Mutating an antibody Fv against the NET domain of GTE9

The target is the NET domain of Arabidopsis thaliana transcription factor GTE9: ENVVDPAKRVMTDEDRLKLGKDLESLTEFPAQLINFLRDHNSNEGGIGDDEIEIDINDLSDHALFQLRDLLDEHLREIQNKK

The starting binder is an antibody Fv: VH: QVQLQESGPGLVKPSETLSLTCTVSGFDISLANYHWVRQAPGKGLEWLGVITEKGKTSYNTPFTSRLTISVDTSKNQFSLKLSSVTAADTAVYYCARDEGLVLEHWGQGTLVTVSS VL: EIVLTQSPDFQSVTPKEKVTITCRASQSVSSSLHWYQQKPDQSPKLLIKHASTLQSGIPSRFSGSGSGTDFTLTINSLEAEDAATYYCQQSYQRPYTFGQGTKLEIK

Predicted complex (target, then binder):
Amino acid sequence: ENVVDPAKRVMTDEDRLKLGKDLESLTEFPAQLINFLRDHNSNEGGIGDDEIEIDINDLSDHALFQLRDLLDEHLREIQNKK
Amino acid sequence: QVQLQESGPGLVKPSETLSLTCTVSGFDISLANYHWVRQAPGKGLEWLGVITEKGKTSYNTPFTSRLTISVDTSKNQFSLKLSSVTAADTAVYYCARDEGLVLEHWGQGTLVTVSS
Amino acid sequence: EIVLTQSPDFQSVTPKEKVTITCRASQSVSSSLHWYQQKPDQSPKLLIKHASTLQSGIPSRFSGSGSGTDFTLTINSLEAEDAATYYCQQSYQRPYTFGQGTKLEIK
């Protein structure tokens, strides 16, 4: 199934690993990533909105592709400001 | 293709509850966040609130006491209830699905008139 | 709450000319600023997401730029079908807010 509705896309283990590594490489998370992760994580936020526990394995494949896209846009933005 | 369609009564009396349903087709509703946005005749767009795929809700400040957004996954629908309506609530109401915090998919909109 | 102020409110334009619409945020929204087109009796249609990313299916004459508080939507060679009202919208923080709109008409 090579042509897939975006809602039905499956993220490979390789893609998950790369996503995880790219997230770990960030020294600081932009607000849009934090807000996205807060909305899509089953954990109630900790005390205060400043701290979010993130488990990418709690996200659906659809959410992971959205996260990939947001991260890519952020990385592009950083590169453009250099 | 993802499609959203608003439905509900077009006329609501003052002080009553405005109730709308958005039916989602082509996508499992439990996998996304959904928003309501309205537009008074001749005016701009006003964000009302969101329900997330985890069932969390967030409402625009003026509506926190009057607005309820809920989801029925068995019908692939989410809904809006706005209590104690006045003429100021007359508007076209849109449902929308967000993709990465962006409202990419919109319903066609339904006009609700609040009148005696 | 973050207020978005668009400029101009209204512009009458000639086909094939370049059109620039601005959106100023009352505080930084980083790149969480999106542009929509709305034609009469239609729902809004996403044009640009995240300040500068062109939505799939949108003509390349549309572009967006900016970050922080100052954003610009550009239509490089206006076509008659571009007559519409344009809105900016931020998703940086809740509540989400829209600009007041910019109406473009064709001369």
């Amino acid at each position: 199934e090579n042509v897939v509705d975006p809602a039905k896309r499956v993220m490979t283990d390789e893609d998950r690993l790369k996503l995880g590594k790219d997230l770990e490489s960030l020294t600081e998370f932009p607000a849009q990533l934090i807000n996205f992760l807060r909305d899509h994580n089953s954990n109630e936020g900790g005390i205060g909105d400043d701290e979010i526990e993130i488990d990418i394995n709690d996200l659906s494949d659809h959410a992971l592709f959205q996260l990939r896209d947001l991260l890519d846009e952020h990385l592009r933005e950083i590169q453009n400001k250099k | 293709q993802v499609q959203l369609q608003e439905s509900g009564p077009g006329l609501v009396k003052p002080s009553e509850t405005l109730s709308l349903t958005c039916t989602v087709s082509g996508f499992d509703i439990s996998l996304a966040n959904y928003h309501w946005v309205r537009q008074a005749p001749g005016k701009g767009l006003e964000w009302l609130g969101v329900i997330t795929e985890k069932g969390k809700t967030s409402y625009n400040t003026p509506f926190t006491s009057r607005l309820t957004i809920s989801v029925d996954t068995s019908k692939n629908q989410f809904s809006l209830k706005l209590s104690s309506v006045t003429a100021a609530d007359t508007a076209v109401y849109y449902c929308a699905r967000d993709e990465g915090l962006v409202l990419e998919h919109w319903g066609q909109g339904t006009l609700v008139t609040v009148s005696s | 709450e973050i207020v978005l102020t668009q400029s101009p409110d209204f512009q009458s334009v000639t086909p094939k000319e370049k059109v620039t619409i601005t959106c100023r945020a009352s505080q930084s929204v980083s790149s969480s600023l999106h542009w929509y087109q709305q034609k009469p009796d239609q729902s809004p249609k996403l044009l640009i997401k995240h300040a500068s990313t062109l939505q799939s299916g949108i003509p390349s004459r549309f572009s967006g730029s900016g970050s922080g508080t100052d954003f610009t939507l550009t239509i490089n060679s206006l076509e008659a079908e571009d007559a519409a009202t344009y809105y900016c919208q931020q998703s940086y923080q809740r509540p989400y807010t829209f600009g007041q709109g910019t109406k473009l008409e064709i001369k």

Numbering is sequential along each chain, and residues without a heavy-chain or light-chain label belong to the target. The site is largely helical. Heavy-chain CDR3 lies against Gln32, Asn35, Phe36, His62 and Gln66, while heavy-chain CDR2 covers Arg38 through Asn41. The light chain reaches the acidic Asp39, Glu73 and Glu77. All structures and outcomes here are computed, not measured in an assay.

The first variant changes heavy-chain Ala32 to Val, Lys54 to Gly and Leu101 to Tyr, and light-chain Tyr92 to Asn. Its predicted interface is about as stable as before, so the starting Fv remains the working design. Three of the replaced residues touch the target, including heavy-chain Leu101 at Gln32, Asn35 and Phe36, but the new complex is too uncertain to show what takes their place.

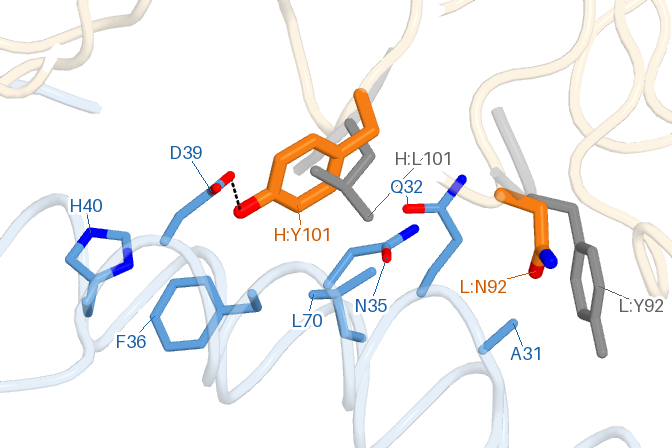
Heavy-chain Leu101 to Tyr and light-chain Tyr92 to Asn, with old side chains gray, new ones orange, and target residues including Ala31, Asn35 and Phe36 blue. In every panel, a dashed line is a polar contact in that particular model; the text goes by what most predictions agree on, which may be fewer bonds.

Consider heavy-chain Gly100 to Ser with light-chain His50 to Arg. Predicted affinity is essentially unchanged, and neither is kept. The serine trades a backbone hydrogen bond to Gln66 for packing there and a bond to Asp69, while the arginine only grazes Glu73, where the histidine rested. Gains and losses may cancel.

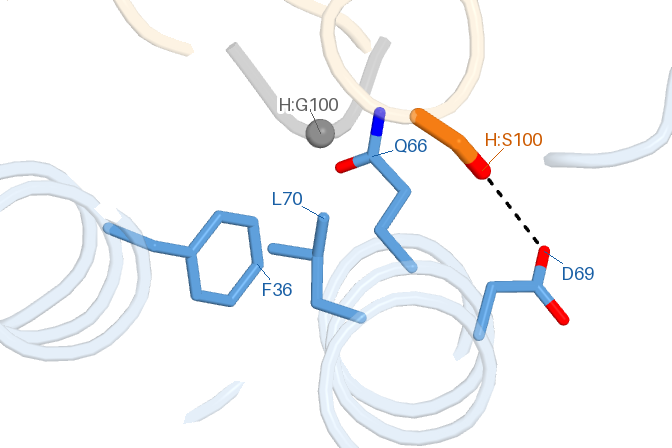
Heavy-chain Gly100 to Ser beside Gln66, Asp69 and Leu70.

A variant with heavy-chain Leu31 to Ile, Ala32 to Leu and Tyr34 to Gly, plus light-chain Ser31 to Asn, is modelled to bind less favorably than the working design. No reliable structure emerges. The original serine bonds to Glu77; the tyrosine has no lasting target contact, but its ring may support heavy-chain CDR1.

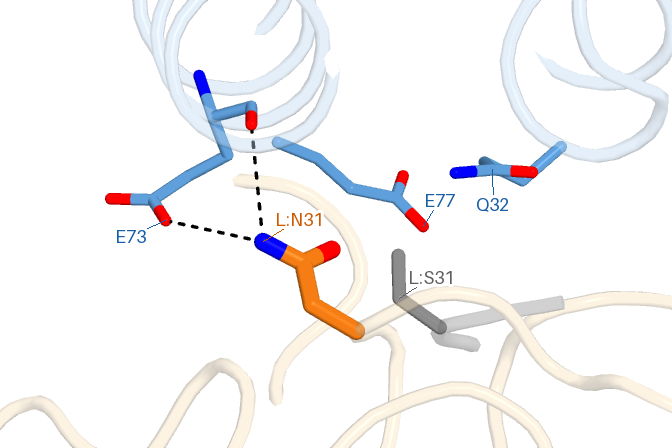
Light-chain Ser31 to Asn near Gln32, Glu73 and Glu77.

When heavy-chain Leu31 to Ile and Tyr34 to Val join light-chain Ser31 to Asn and Ser91 to Thr, predicted affinity falls. Again the binder cannot be placed with confidence. Both this variant and the previous one remove heavy-chain Tyr34, but they also share two mutations, so the cause stays open.

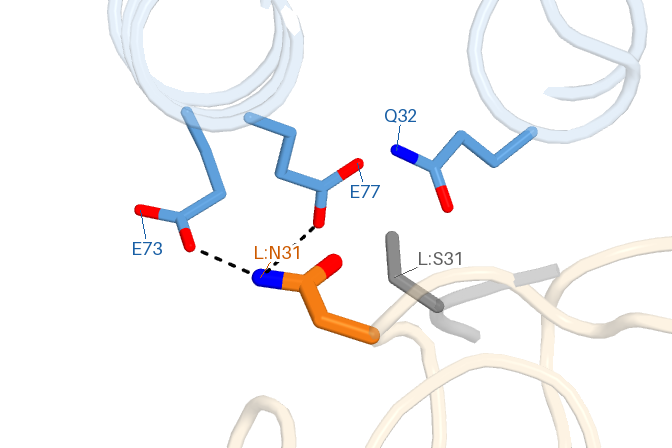
Light-chain Ser31 to Asn, with Gln32, Glu73 and Glu77 alongside.

For heavy-chain Glu99 to Tyr and Leu101 to Phe, computed affinity is far higher, and this variant becomes the working design. Where the glutamate only bonded to His62, the tyrosine packs against His62, Gln66 and Asp69 and hydrogen-bonds to Asp69 and the backbone of Phe65 and Gln66. The phenylalanine keeps the leucine's contacts and also reaches Leu70. Together, these CDR3 rings probably cover the helical surface more fully, outweighing hydrogen bonds lost elsewhere to His40 and Asn35.

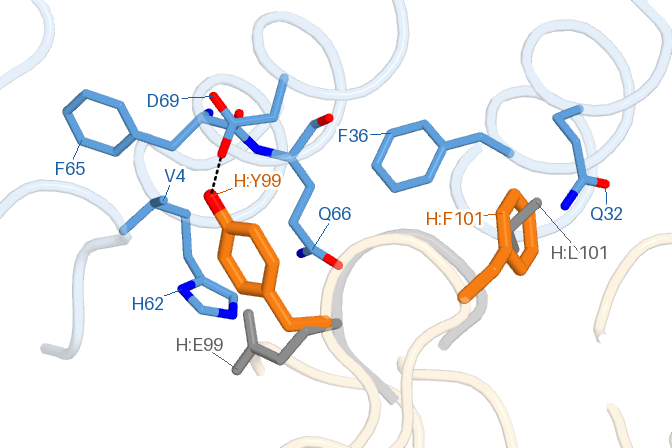
Heavy-chain Glu99 to Tyr and Leu101 to Phe among Phe36, His62, Phe65, Gln66 and Asp69.

Should heavy-chain Phe27 to Gly and Gly100 to Ser be made, recognition is expected to deteriorate sharply. The original residues pack against His62 and bond to Gln66, respectively; the new geometry is uncertain. Because the serine was tolerated earlier, suspicion falls on losing the CDR1 ring, although the serine now has bulkier neighbors.

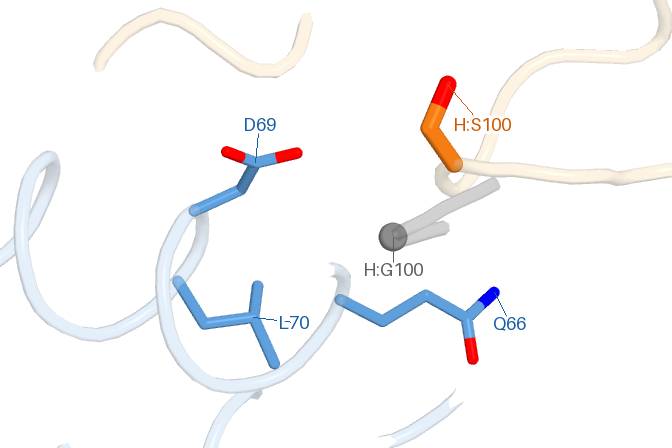
Heavy-chain Gly100 to Ser near Gln66, Asp69 and Leu70.

After heavy-chain Lys56 to Arg and Gly100 to Ala, the interface is predicted to be more stable, and both are carried forward. The arginine preserves the lysine's bond to the Arg38 backbone. The alanine retains the backbone bond to Gln66 and adds packing against Leu70. A methyl group meeting a leucine is a plausible source of the gain, but neither mutation is tested alone.

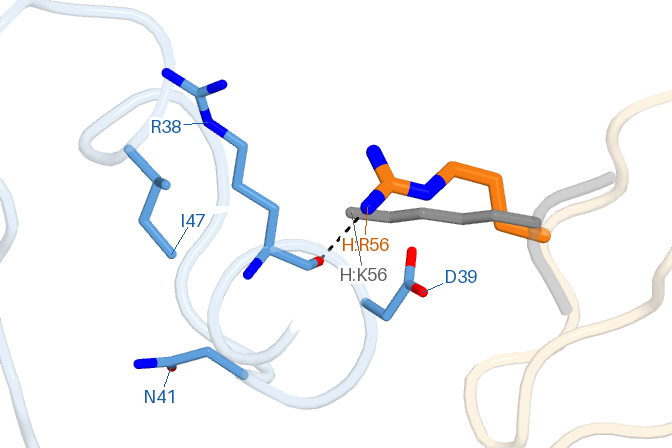
Heavy-chain Lys56 to Arg beside Arg38, Asp39 and Asn41.

Consider heavy-chain Asn33 to Arg, Glu53 to His, Lys54 to Leu and Arg97 to Met. Predicted affinity is greatly lowered relative to the working design. The new arginine bonds to His40, but the histidine gives up the glutamate's hold on that residue, and the leucine misses Asn41 and Ser42. The binder also shifts, and heavy-chain Phe27 leaves Ala7 and His62. This polar patch may prefer the original CDR2 side chains.

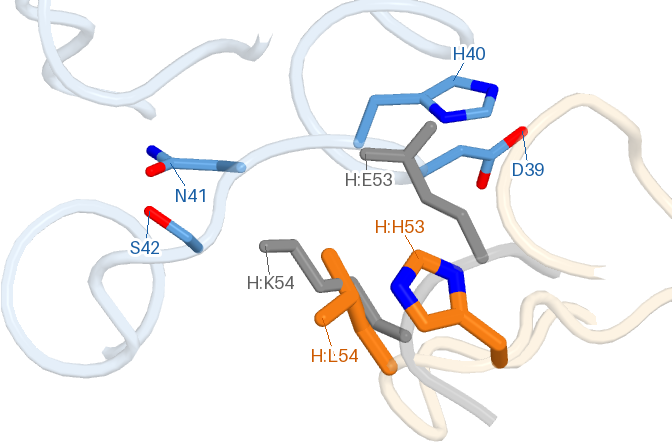
Heavy-chain Glu53 to His and Lys54 to Leu opposite Asp39 through Ser42.

The variant combining heavy-chain Phe27 to Ile with light-chain Ser31 to His, Ser32 to Gln and Ser52 to Arg binds less favorably in the model. The isoleucine touches Ala7 but loses His62, and the glutamine packs against Gln32 without the serine's hydrogen bond. A new histidine bond to Gln32 and an arginine salt bridge to Glu77 apparently fail to compensate.

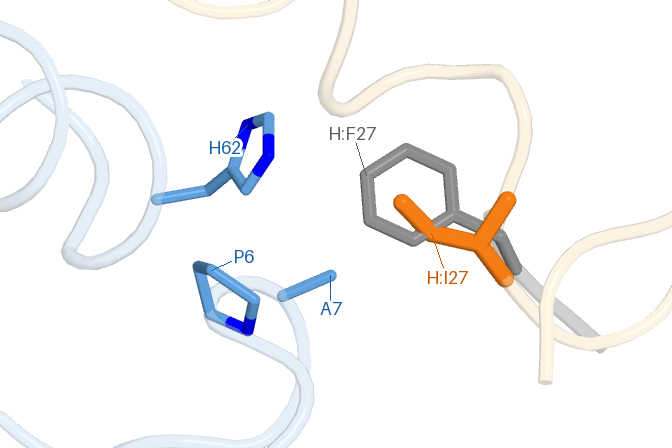
Heavy-chain Phe27 to Ile near Pro6, Ala7 and His62.

When heavy-chain Glu53 to Asp and light-chain Ser32 to Ala are introduced, predicted affinity roughly holds, and the working design stays as it is. The shorter acid still bonds to and packs against His40, suggesting that either carboxylate serves. The alanine exchanges a hydrogen bond to Gln32 for packing.

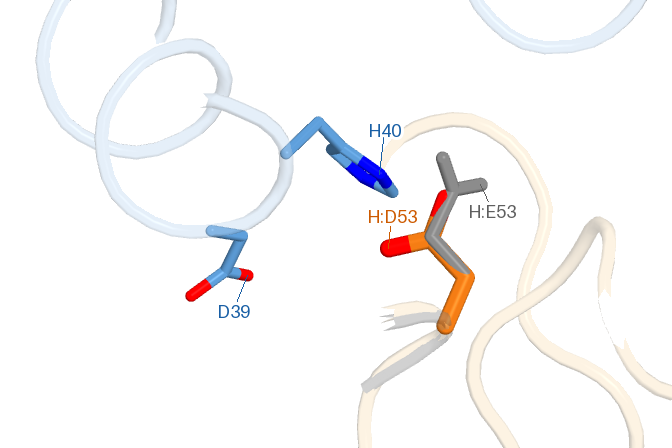
Heavy-chain Glu53 to Asp beside Asp39 and His40.

With heavy-chain Glu53 to Asp, Tyr99 to Glu and Phe101 to Leu, plus light-chain Gln93 to Lys, computed affinity is far lower. Undoing the aromatic pair removes its contacts with Phe65, Gln66, Asp69 and Leu70. The aspartate still holds His40 and the lysine makes no steady contact, so the missing rings are the likeliest explanation.

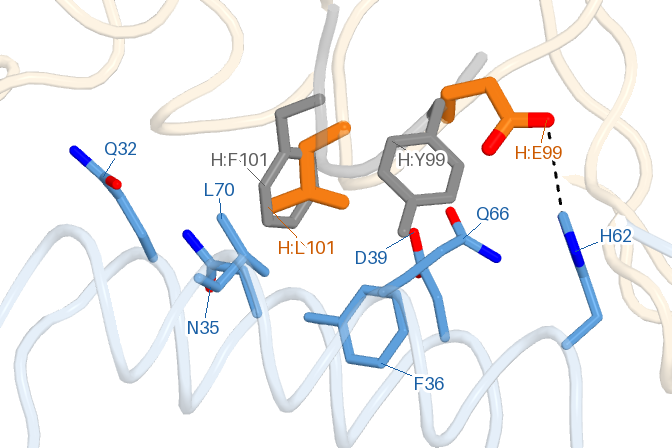
Heavy-chain Tyr99 to Glu and Phe101 to Leu among Phe36, His62, Gln66 and Leu70.

Should heavy-chain Lys54 to Thr and Arg56 to Gln be made, recognition is predicted to weaken. The glutamine keeps the Arg38 backbone bond and adds one to Glu44, while the threonine retains Asn41 and Ser42 but loses His40. Shorter reach may matter, as may removing positive charge that faces an acidic target.

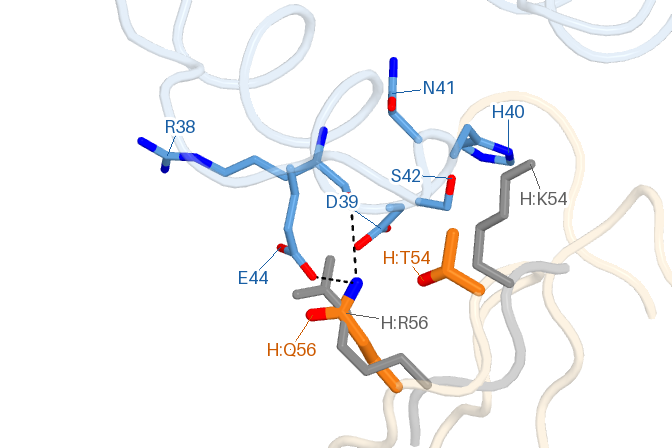
Heavy-chain Lys54 to Thr and Arg56 to Gln near Arg38, His40, Ser42 and Glu44.

After heavy-chain Glu104 to Asp and light-chain Ser31 to Asn, Tyr92 to Leu and Gln93 to Glu, the modelled interface is slightly more stable, and all four enter the working design. The leucine exchanges the tyrosine's Ala31 contact for packing against Gln32, and its backbone bonds to Asn35. The asparagine rests against Glu77, to which the serine bonded. Neither new acid steadily touches the target, and the small gain cannot be assigned to one mutation.

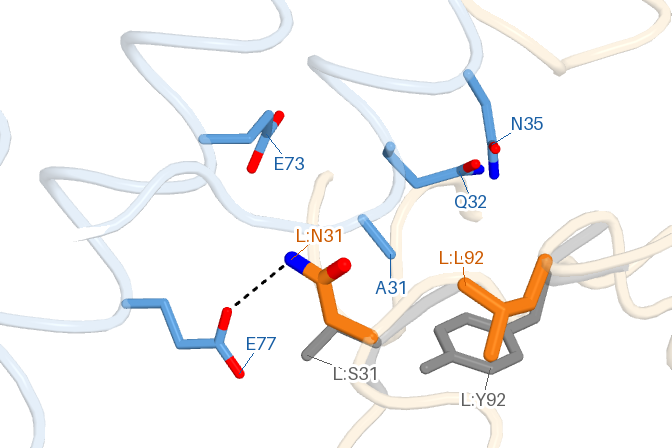
Light-chain Tyr92 to Leu and Ser31 to Asn near Ala31, Gln32, Asn35 and Glu77.

Consider heavy-chain Thr52 to Asn and Lys54 to Ser. Predicted affinity is lowered, and the pair is set aside. The asparagine only brushes Asp39, where the threonine packed, and the serine loses the lysine's contacts with His40, Asn41 and Ser42. Heavy-chain Arg56 gains a salt bridge to Asp39 but releases the target backbone, so CDR2 seems to sit more loosely.

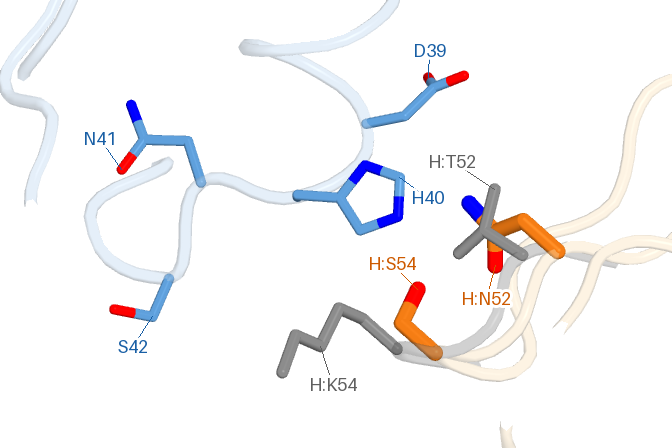
Heavy-chain Thr52 to Asn and Lys54 to Ser opposite Asp39 through Ser42.

The best design carries heavy-chain Arg56, Tyr99, Ala100, Phe101 and Asp104 with light-chain Asn31, Leu92 and Glu93, and is predicted to bind far better than the start: VH: QVQLQESGPGLVKPSETLSLTCTVSGFDISLANYHWVRQAPGKGLEWLGVITEKGRTSYNTPFTSRLTISVDTSKNQFSLKLSSVTAADTAVYYCARDYAFVLDHWGQGTLVTVSS VL: EIVLTQSPDFQSVTPKEKVTITCRASQSVSNSLHWYQQKPDQSPKLLIKHASTLQSGIPSRFSGSGSGTDFTLTINSLEAEDAATYYCQQSLERPYTFGQGTKLEIK

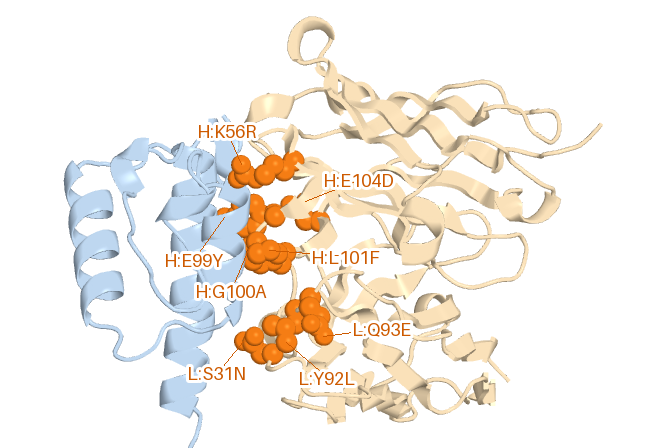
The final complex, with the target pale blue, the binder pale orange and side chains that differ from the start as orange spheres.

The predictions favor an interface centered on heavy-chain CDR3: aromatic rings at heavy-chain positions 99 and 101, flanking a small alanine, to cover Phe36, His62, Gln66 and Leu70 and bond to Asp69. Around this center they favor a ring at heavy-chain 27 against Ala7 and His62, an acid at heavy-chain 53 for His40, and long basic side chains at heavy-chain 54 and 56 along Arg38 through Ser42. The light chain appears to accept a small residue at its position 32, and light-chain Arg94, never varied, pairs with Asp39.

The predictions disfavor removing those rings, shortening heavy-chain Lys54 and, less certainly, replacing heavy-chain Tyr34. A new salt bridge does not by itself signal a better design when existing contacts are lost. Because every variant combines mutations, each single-position preference remains an inference.